Side-chain substitutions in a minibinder against a pyridoxamine 5'-phosphate oxidase domain protein

A lysine at the start of a helix stood out in the target site, its positive charge lying beside a loop that carried a phenylalanine and a methionine. The target was a bacterial pyridoxamine 5'-phosphate oxidase N-terminal domain-containing protein, and the binder was a 92-residue minibinder.

Target sequence: MAVKIPQELQEFMKGKQGWVATSSKAGVPNVSIKGSLRLLDDEHLVFADLFSMKTRKNLSENPVAAIMVFEEASKRGYMFKGATEQIGSGPLYDQTAEAIHKAMPQLPAPKYVVKVTVESIWNQSSGPDGGKQIA

Starting binder: SGYTLQDVLEELLEFVDNLVAEKMKEIIEDYGLTEEEVERIKEDLKNTVRLMIELAKSDVEEEDLPDFKEMFKKDARIVLKMFVKNQAKANQ

At the start, the binder's second and third helices lay against target Phe51, Met53 and the loop from Gln106 to Pro108. Acidic residues in and just after the binder's connecting loop gathered around target Lys54. All structures and outcomes were computed, and none was confirmed by experiment. Each mutant was made from the running best and compared with it.

1. Binder Asp59 to Trp made the modelled interaction far weaker. From the connecting loop, the aspartate had formed a salt bridge with target Lys34 and hydrogen bonds to Asn30, Thr55 and the backbone of Met53 and Thr55. The mutant could not be placed reliably, probably because a bulky, neutral ring could not replace a carboxylate in that polar network.

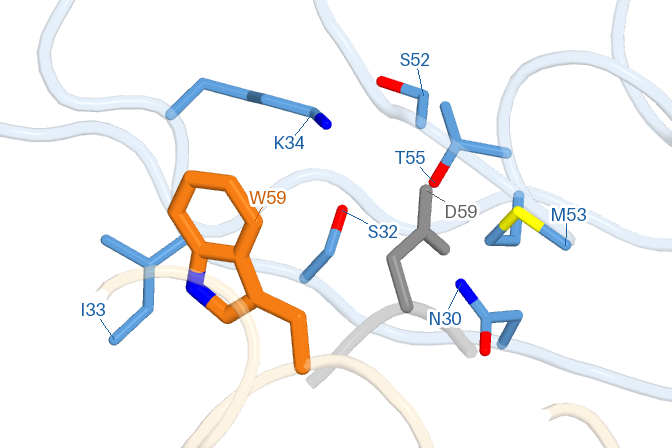
Binder Asp59 to Trp, with the old side chain gray, the new one orange, and target residues including Asn30, Lys34 and Thr55 blue. The close-ups each come from a single predicted structure, whose polar contacts are dashed; the description keeps to bonds found in a majority of the models.

2. With binder Leu51 to Ile and Asp75 to Glu, the mutant ranked about the same and was not kept. Leu51, in the second helix, had rested against target Gln106 and Leu107, which isoleucine only grazed. In the third helix, either acid at position 75 met target Pro108.

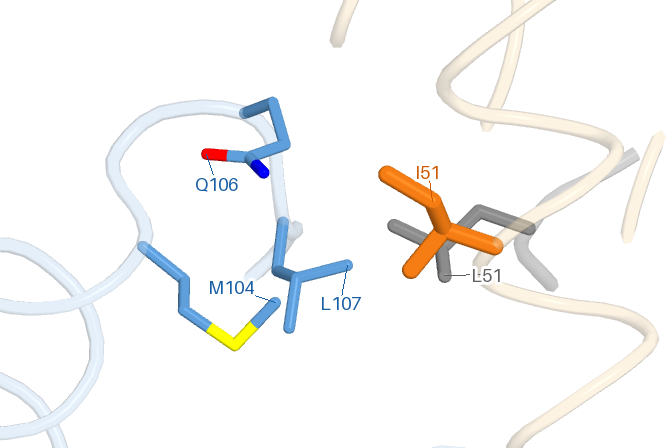
Binder Leu51 to Ile beside target Met104, Gln106 and Leu107.

3. Changing binder Asp64 to Tyr caused the modelled interface to deteriorate sharply. The aspartate, early in the third helix, had touched target Met53 and paired with the charge of Lys54. Tyrosine still met the lysine but offered no charge, while binder Glu63 lost its own salt bridge and Val60 left target Met53. The damage thus seemed to spread to neighbouring residues.

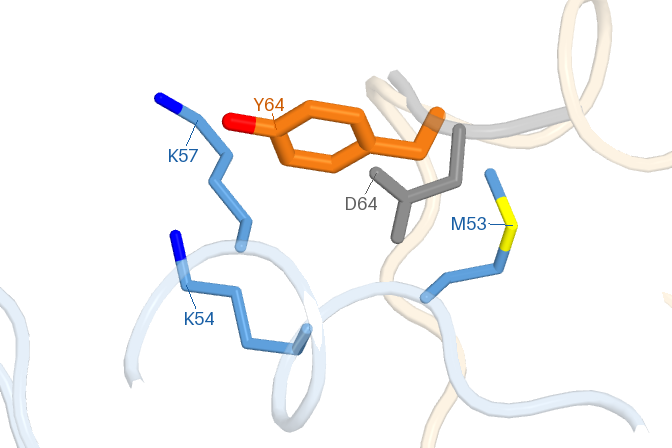
Binder Asp64 to Tyr with target Met53, Lys54 and Lys57.

4. Binder Asp59 to Tyr, together with Asp75 to Glu, ranked far worse. No dependable binding arrangement emerged. Since Glu75 had been tolerated in mutant 2, the likelier cause was the loss of the polar bonds made by Asp59.

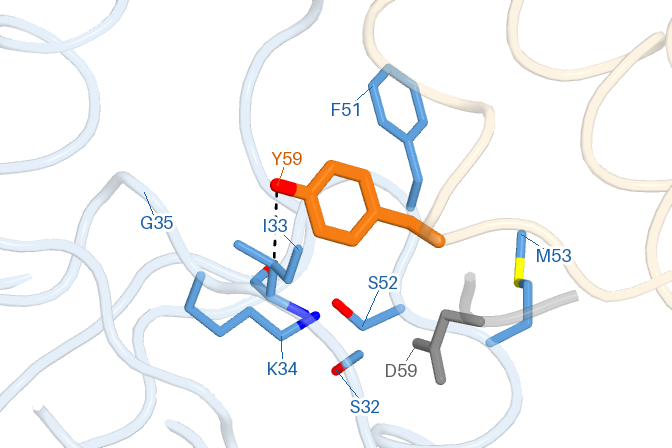
Binder Asp59 to Tyr near target Ser32, Lys34, Phe51 and Met53.

5. After binder Thr48 to Lys and Asp64 to Leu, the modelled interaction became much weaker. Thr48, in the second helix, had only brushed target Gln106 and Leu107, whereas Asp64 had made a salt bridge that leucine could not form. The mutant's placement was uncertain, and the two effects could not be separated.

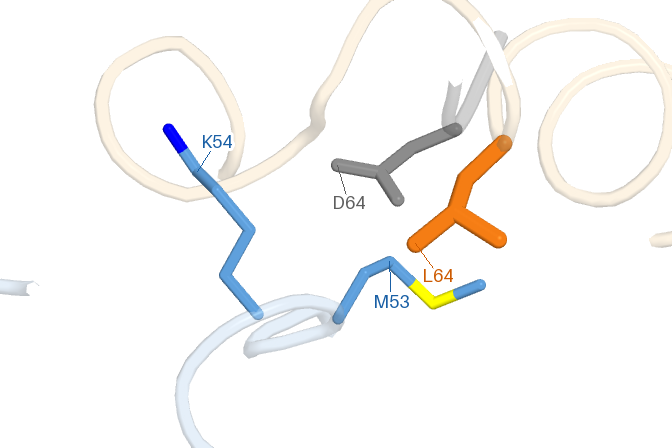
Binder Asp64 to Leu next to target Met53 and Lys54.

6. The mutant carrying binder Glu63 to Tyr ranked worse. In place of a salt bridge from the third helix to target Lys54, the ring made only a glancing contact. Binder Asp64 lost its bridge too, suggesting that the neighbouring acids held the lysine jointly.

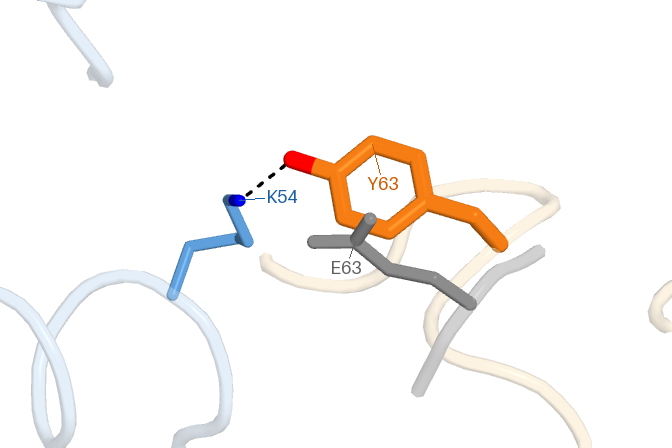
Binder Glu63 to Tyr beside target Lys54.

7. Binder Glu37 to Gln left the modelled interaction essentially unchanged. Neither side chain at this second-helix position kept a contact with the target, so the charge presumably mattered little there. The starting design remained the running best.

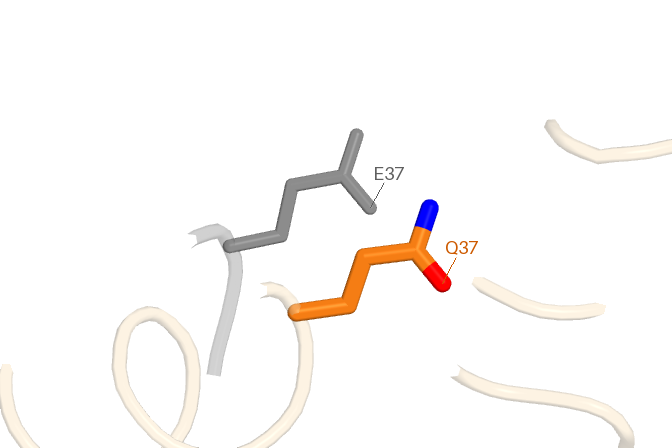
Binder Glu37 to Gln, with no target residue near enough to be drawn.

8. With binder Ser58 to Asp, the modelled interface improved, and this mutant became the running best. The loop serine had merely skimmed the target strand from Val31 to Ile33. Aspartate settled against Ser32 and hydrogen-bonded to it and to the backbone of Ile33. These bonds apparently outweighed a lost contact between binder Leu55 and target Leu107.

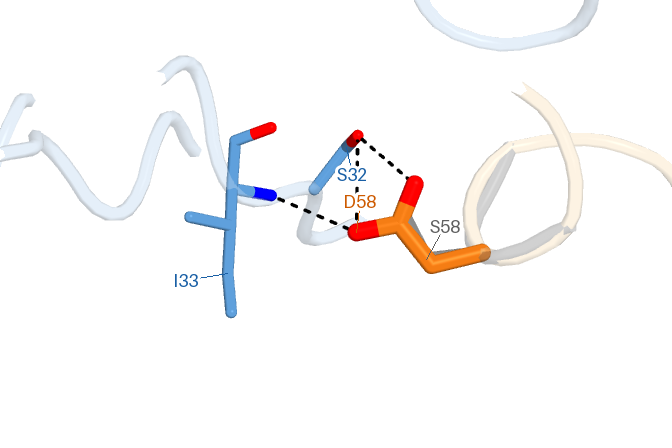
Binder Ser58 to Asp alongside target Ser32 and Ile33.

9. Taking binder Asp58 to Gln made the modelled interaction much weaker. Glutamine leaned on target Ile33 but gave up the hydrogen bonds to the strand, and the return of binder Leu55 to target Leu107 did not compensate. The longer, neutral amide seemed poorly matched to the strand's donors.

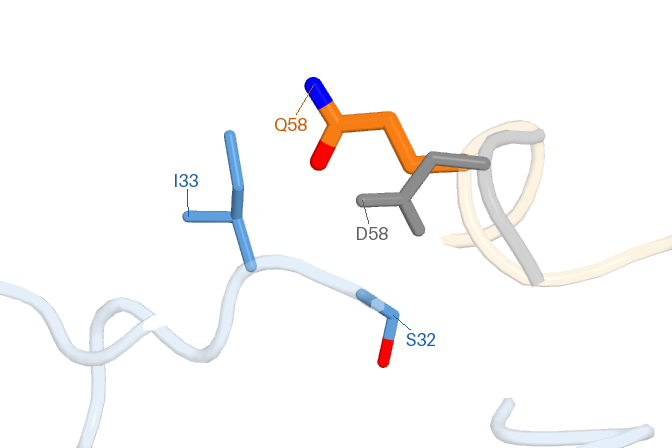
Binder Asp58 to Gln with target Ser32 and Ile33.

10. Binder Glu61 to Ala combined with Asp64 to Asn ranked far worse. Both acids, Glu61 reaching from the loop, had formed salt bridges with target Lys54, and the mutant found no trustworthy position on the target. Asparagine roughly preserved the shape of aspartate, which pointed to lost charge, although neither substitution was isolated.

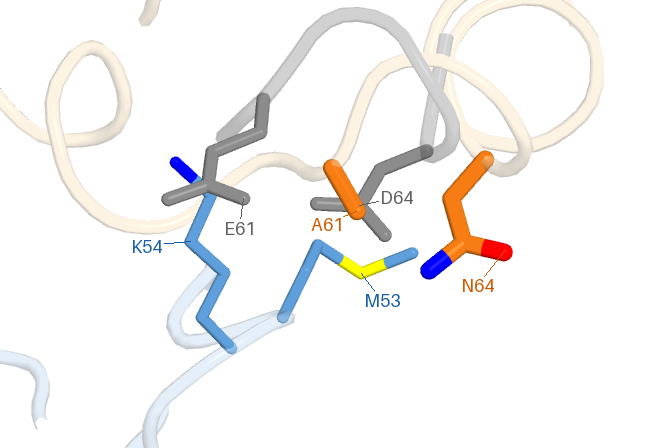
Binder Asp64 to Asn and Glu61 to Ala around target Met53 and Lys54.

11. On changing binder Leu51 to Pro, the modelled interface deteriorated badly. Leucine had covered target Met104, Gln106 and Leu107, whereas proline made no lasting contact, and binder Met82 also parted from target Gln106. Lacking a backbone amide hydrogen, proline may have disturbed the helix as well.

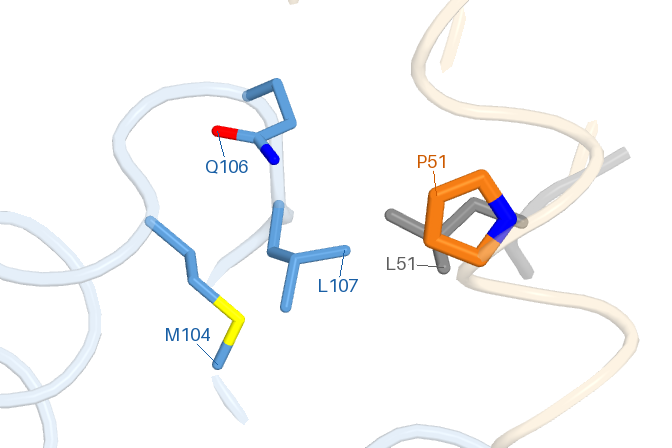
Binder Leu51 to Pro near target Met104, Gln106 and Leu107.

12. Binder Val79 to Leu strengthened the modelled interaction and joined Asp58 in the running best. From the third helix, valine had reached target Pro108, and the longer leucine reached Leu107 too, plausibly covering this nonpolar patch more fully. Elsewhere, binder Leu55 regained target Leu107, binder Met71 met target Lys111, and binder Asp75 formed a salt bridge with that lysine.

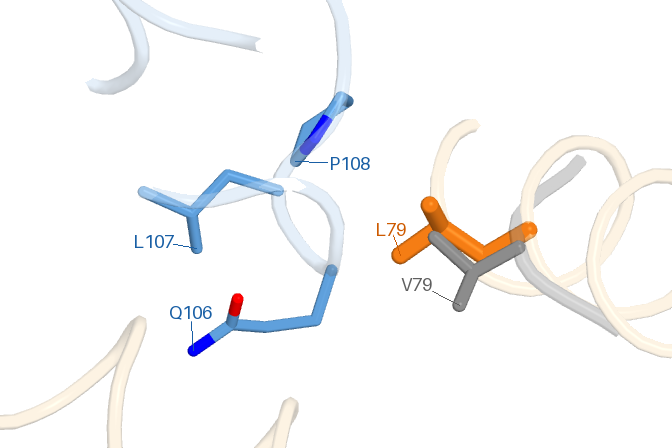
Binder Val79 to Leu with target Gln106, Leu107 and Pro108.

13. Binder Glu63 to Asp plus Phe72 to Leu ranked better, and both were carried forward. The shorter acid kept the salt bridge to target Lys54. Leu72, in the third helix, lightly touched target Phe51, where phenylalanine had made no consistent contact. However, binder Glu61 lost its salt bridge and Leu55 left target Leu107, so the contacts did not readily explain the gain, and neither substitution could take sole credit.

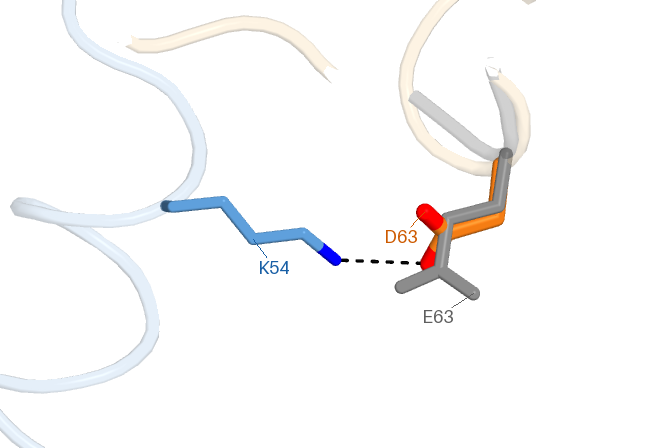
Binder Glu63 to Asp next to target Lys54.

14. With binder Phe68 to Leu, the modelled interface held about level, and Phe68 stayed. Either third-helix side chain lay against target Met53, so an aromatic ring appeared unnecessary. Gains and losses nearby, such as binder Leu72 meeting target Phe51 as binder Ala56 left it, may have cancelled.

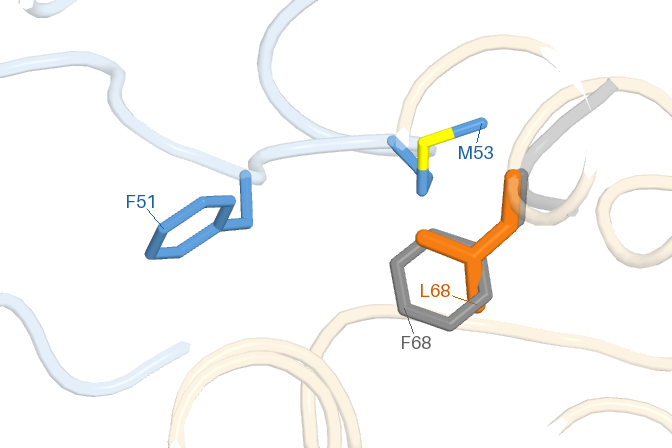
Binder Phe68 to Leu beside target Phe51 and Met53.

15. Lengthening binder Asp58 to Glu weakened the modelled interaction. The charge was retained, yet this position's hydrogen bonds to target Ser32 and Ile33 disappeared. Binder Asp59 traded its bond with target Asn30 for bonds with Ser32 and the Lys54 backbone, and binder Leu79 left target Leu107. Together with mutant 9, this suggested that position 58 needed the short reach of aspartate.

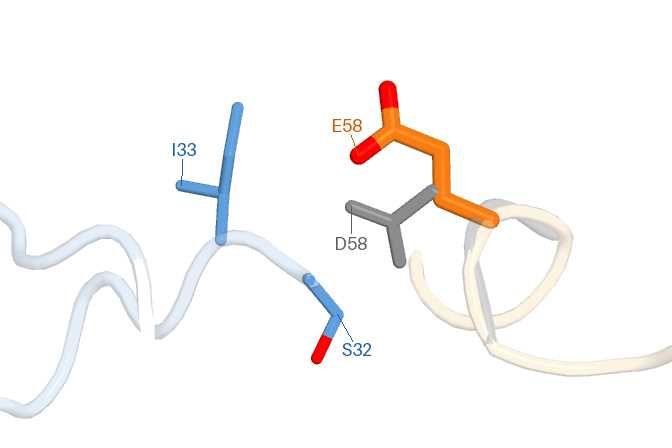
Binder Asp58 to Glu near target Ser32 and Ile33.

16. Binder Asp63 to Tyr and Phe68 to Ile together ranked far worse. Isoleucine maintained contact with target Met53, but tyrosine scarcely reached target Lys54, and binder Asp64 let go of that lysine. A restored salt bridge from binder Glu61 was not enough. The resemblance to mutant 6 implicated tyrosine without clearing isoleucine.

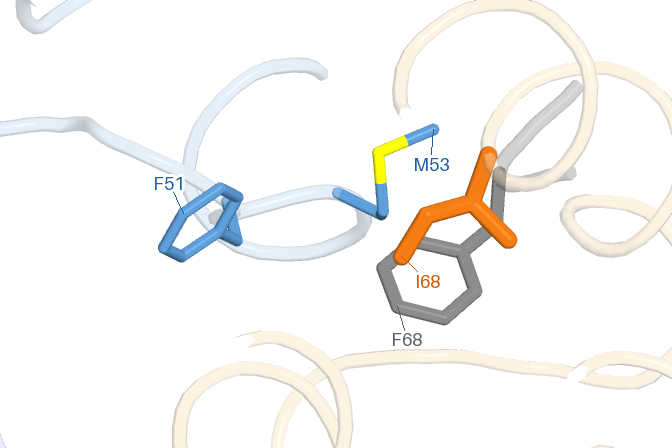
Binder Phe68 to Ile with target Phe51 and Met53.

17. After binder Met52 to Phe, the modelled interface deteriorated greatly. Methionine, in the second helix, had contacted target Phe51 and Pro108. Phenylalanine kept these and added Leu107, but binder Leu51 and Leu79 both lost that target leucine, and Leu51 also lost Gln106. The rigid ring probably crowded out neighbours that flexible methionine had accommodated.

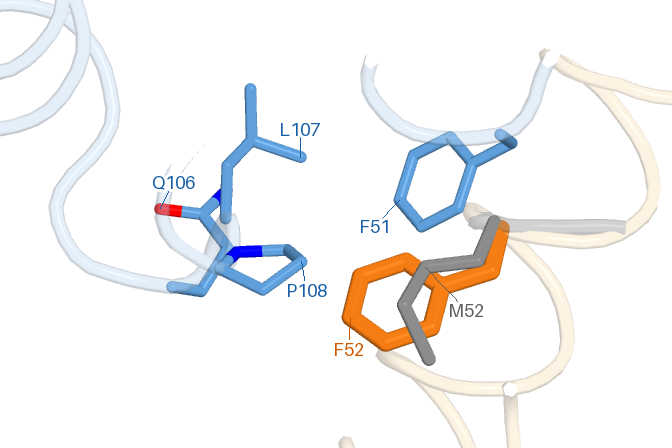
Binder Met52 to Phe among target Phe51, Gln106, Leu107 and Pro108.

18. Pairing binder Asp59 to Thr with Leu79 to Tyr made the modelled interaction far weaker. The complex was too uncertain for new contacts to be read. Threonine lacked the charge to pair with target Lys34, and tyrosine may have been too large beside target Leu107 and Pro108, so either could have contributed.

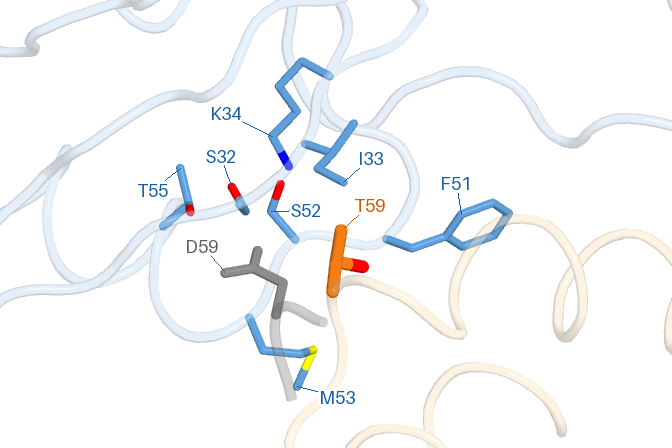
Binder Asp59 to Thr near target Ser32, Lys34, Met53 and Thr55.

The best design overall was mutant 13, which carried Ser58 to Asp, Glu63 to Asp, Phe72 to Leu and Val79 to Leu. It ranked far better than the start, and its interface was predicted with confidence.

Final binder: SGYTLQDVLEELLEFVDNLVAEKMKEIIEDYGLTEEEVERIKEDLKNTVRLMIELAKDDVEEDDLPDFKEMLKKDARILLKMFVKNQAKANQ

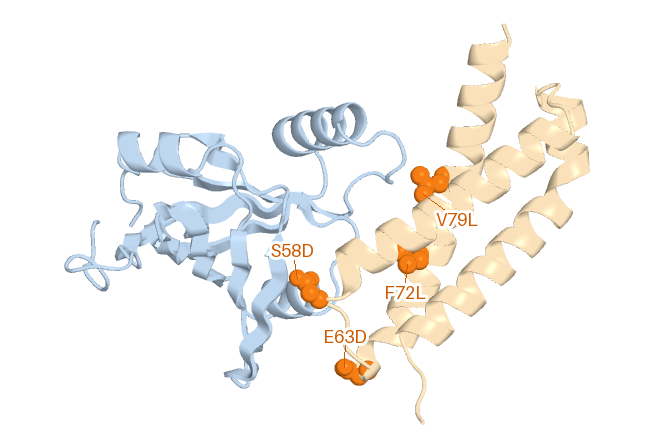
The whole final complex, with the target pale blue, the binder pale orange, and side chains that differ from the start as orange spheres.

For this target, the predictions favored short acids in the binder's loop: Asp58 against target Ser32 and Ile33, and Asp59 among target Asn30, Lys34 and Thr55. They also favored an acid at binder position 63 and aspartate at 64 to hold target Lys54. On the nonpolar side, they favored binder Leu51, Met52 and Leu79 against target Phe51 and the Gln106 to Pro108 loop, with Phe or Leu at binder position 68 over target Met53. The substitutions to avoid, by the same predictions, were those that removed these acids, lengthened Asp58, or put proline at position 51 or phenylalanine at position 52.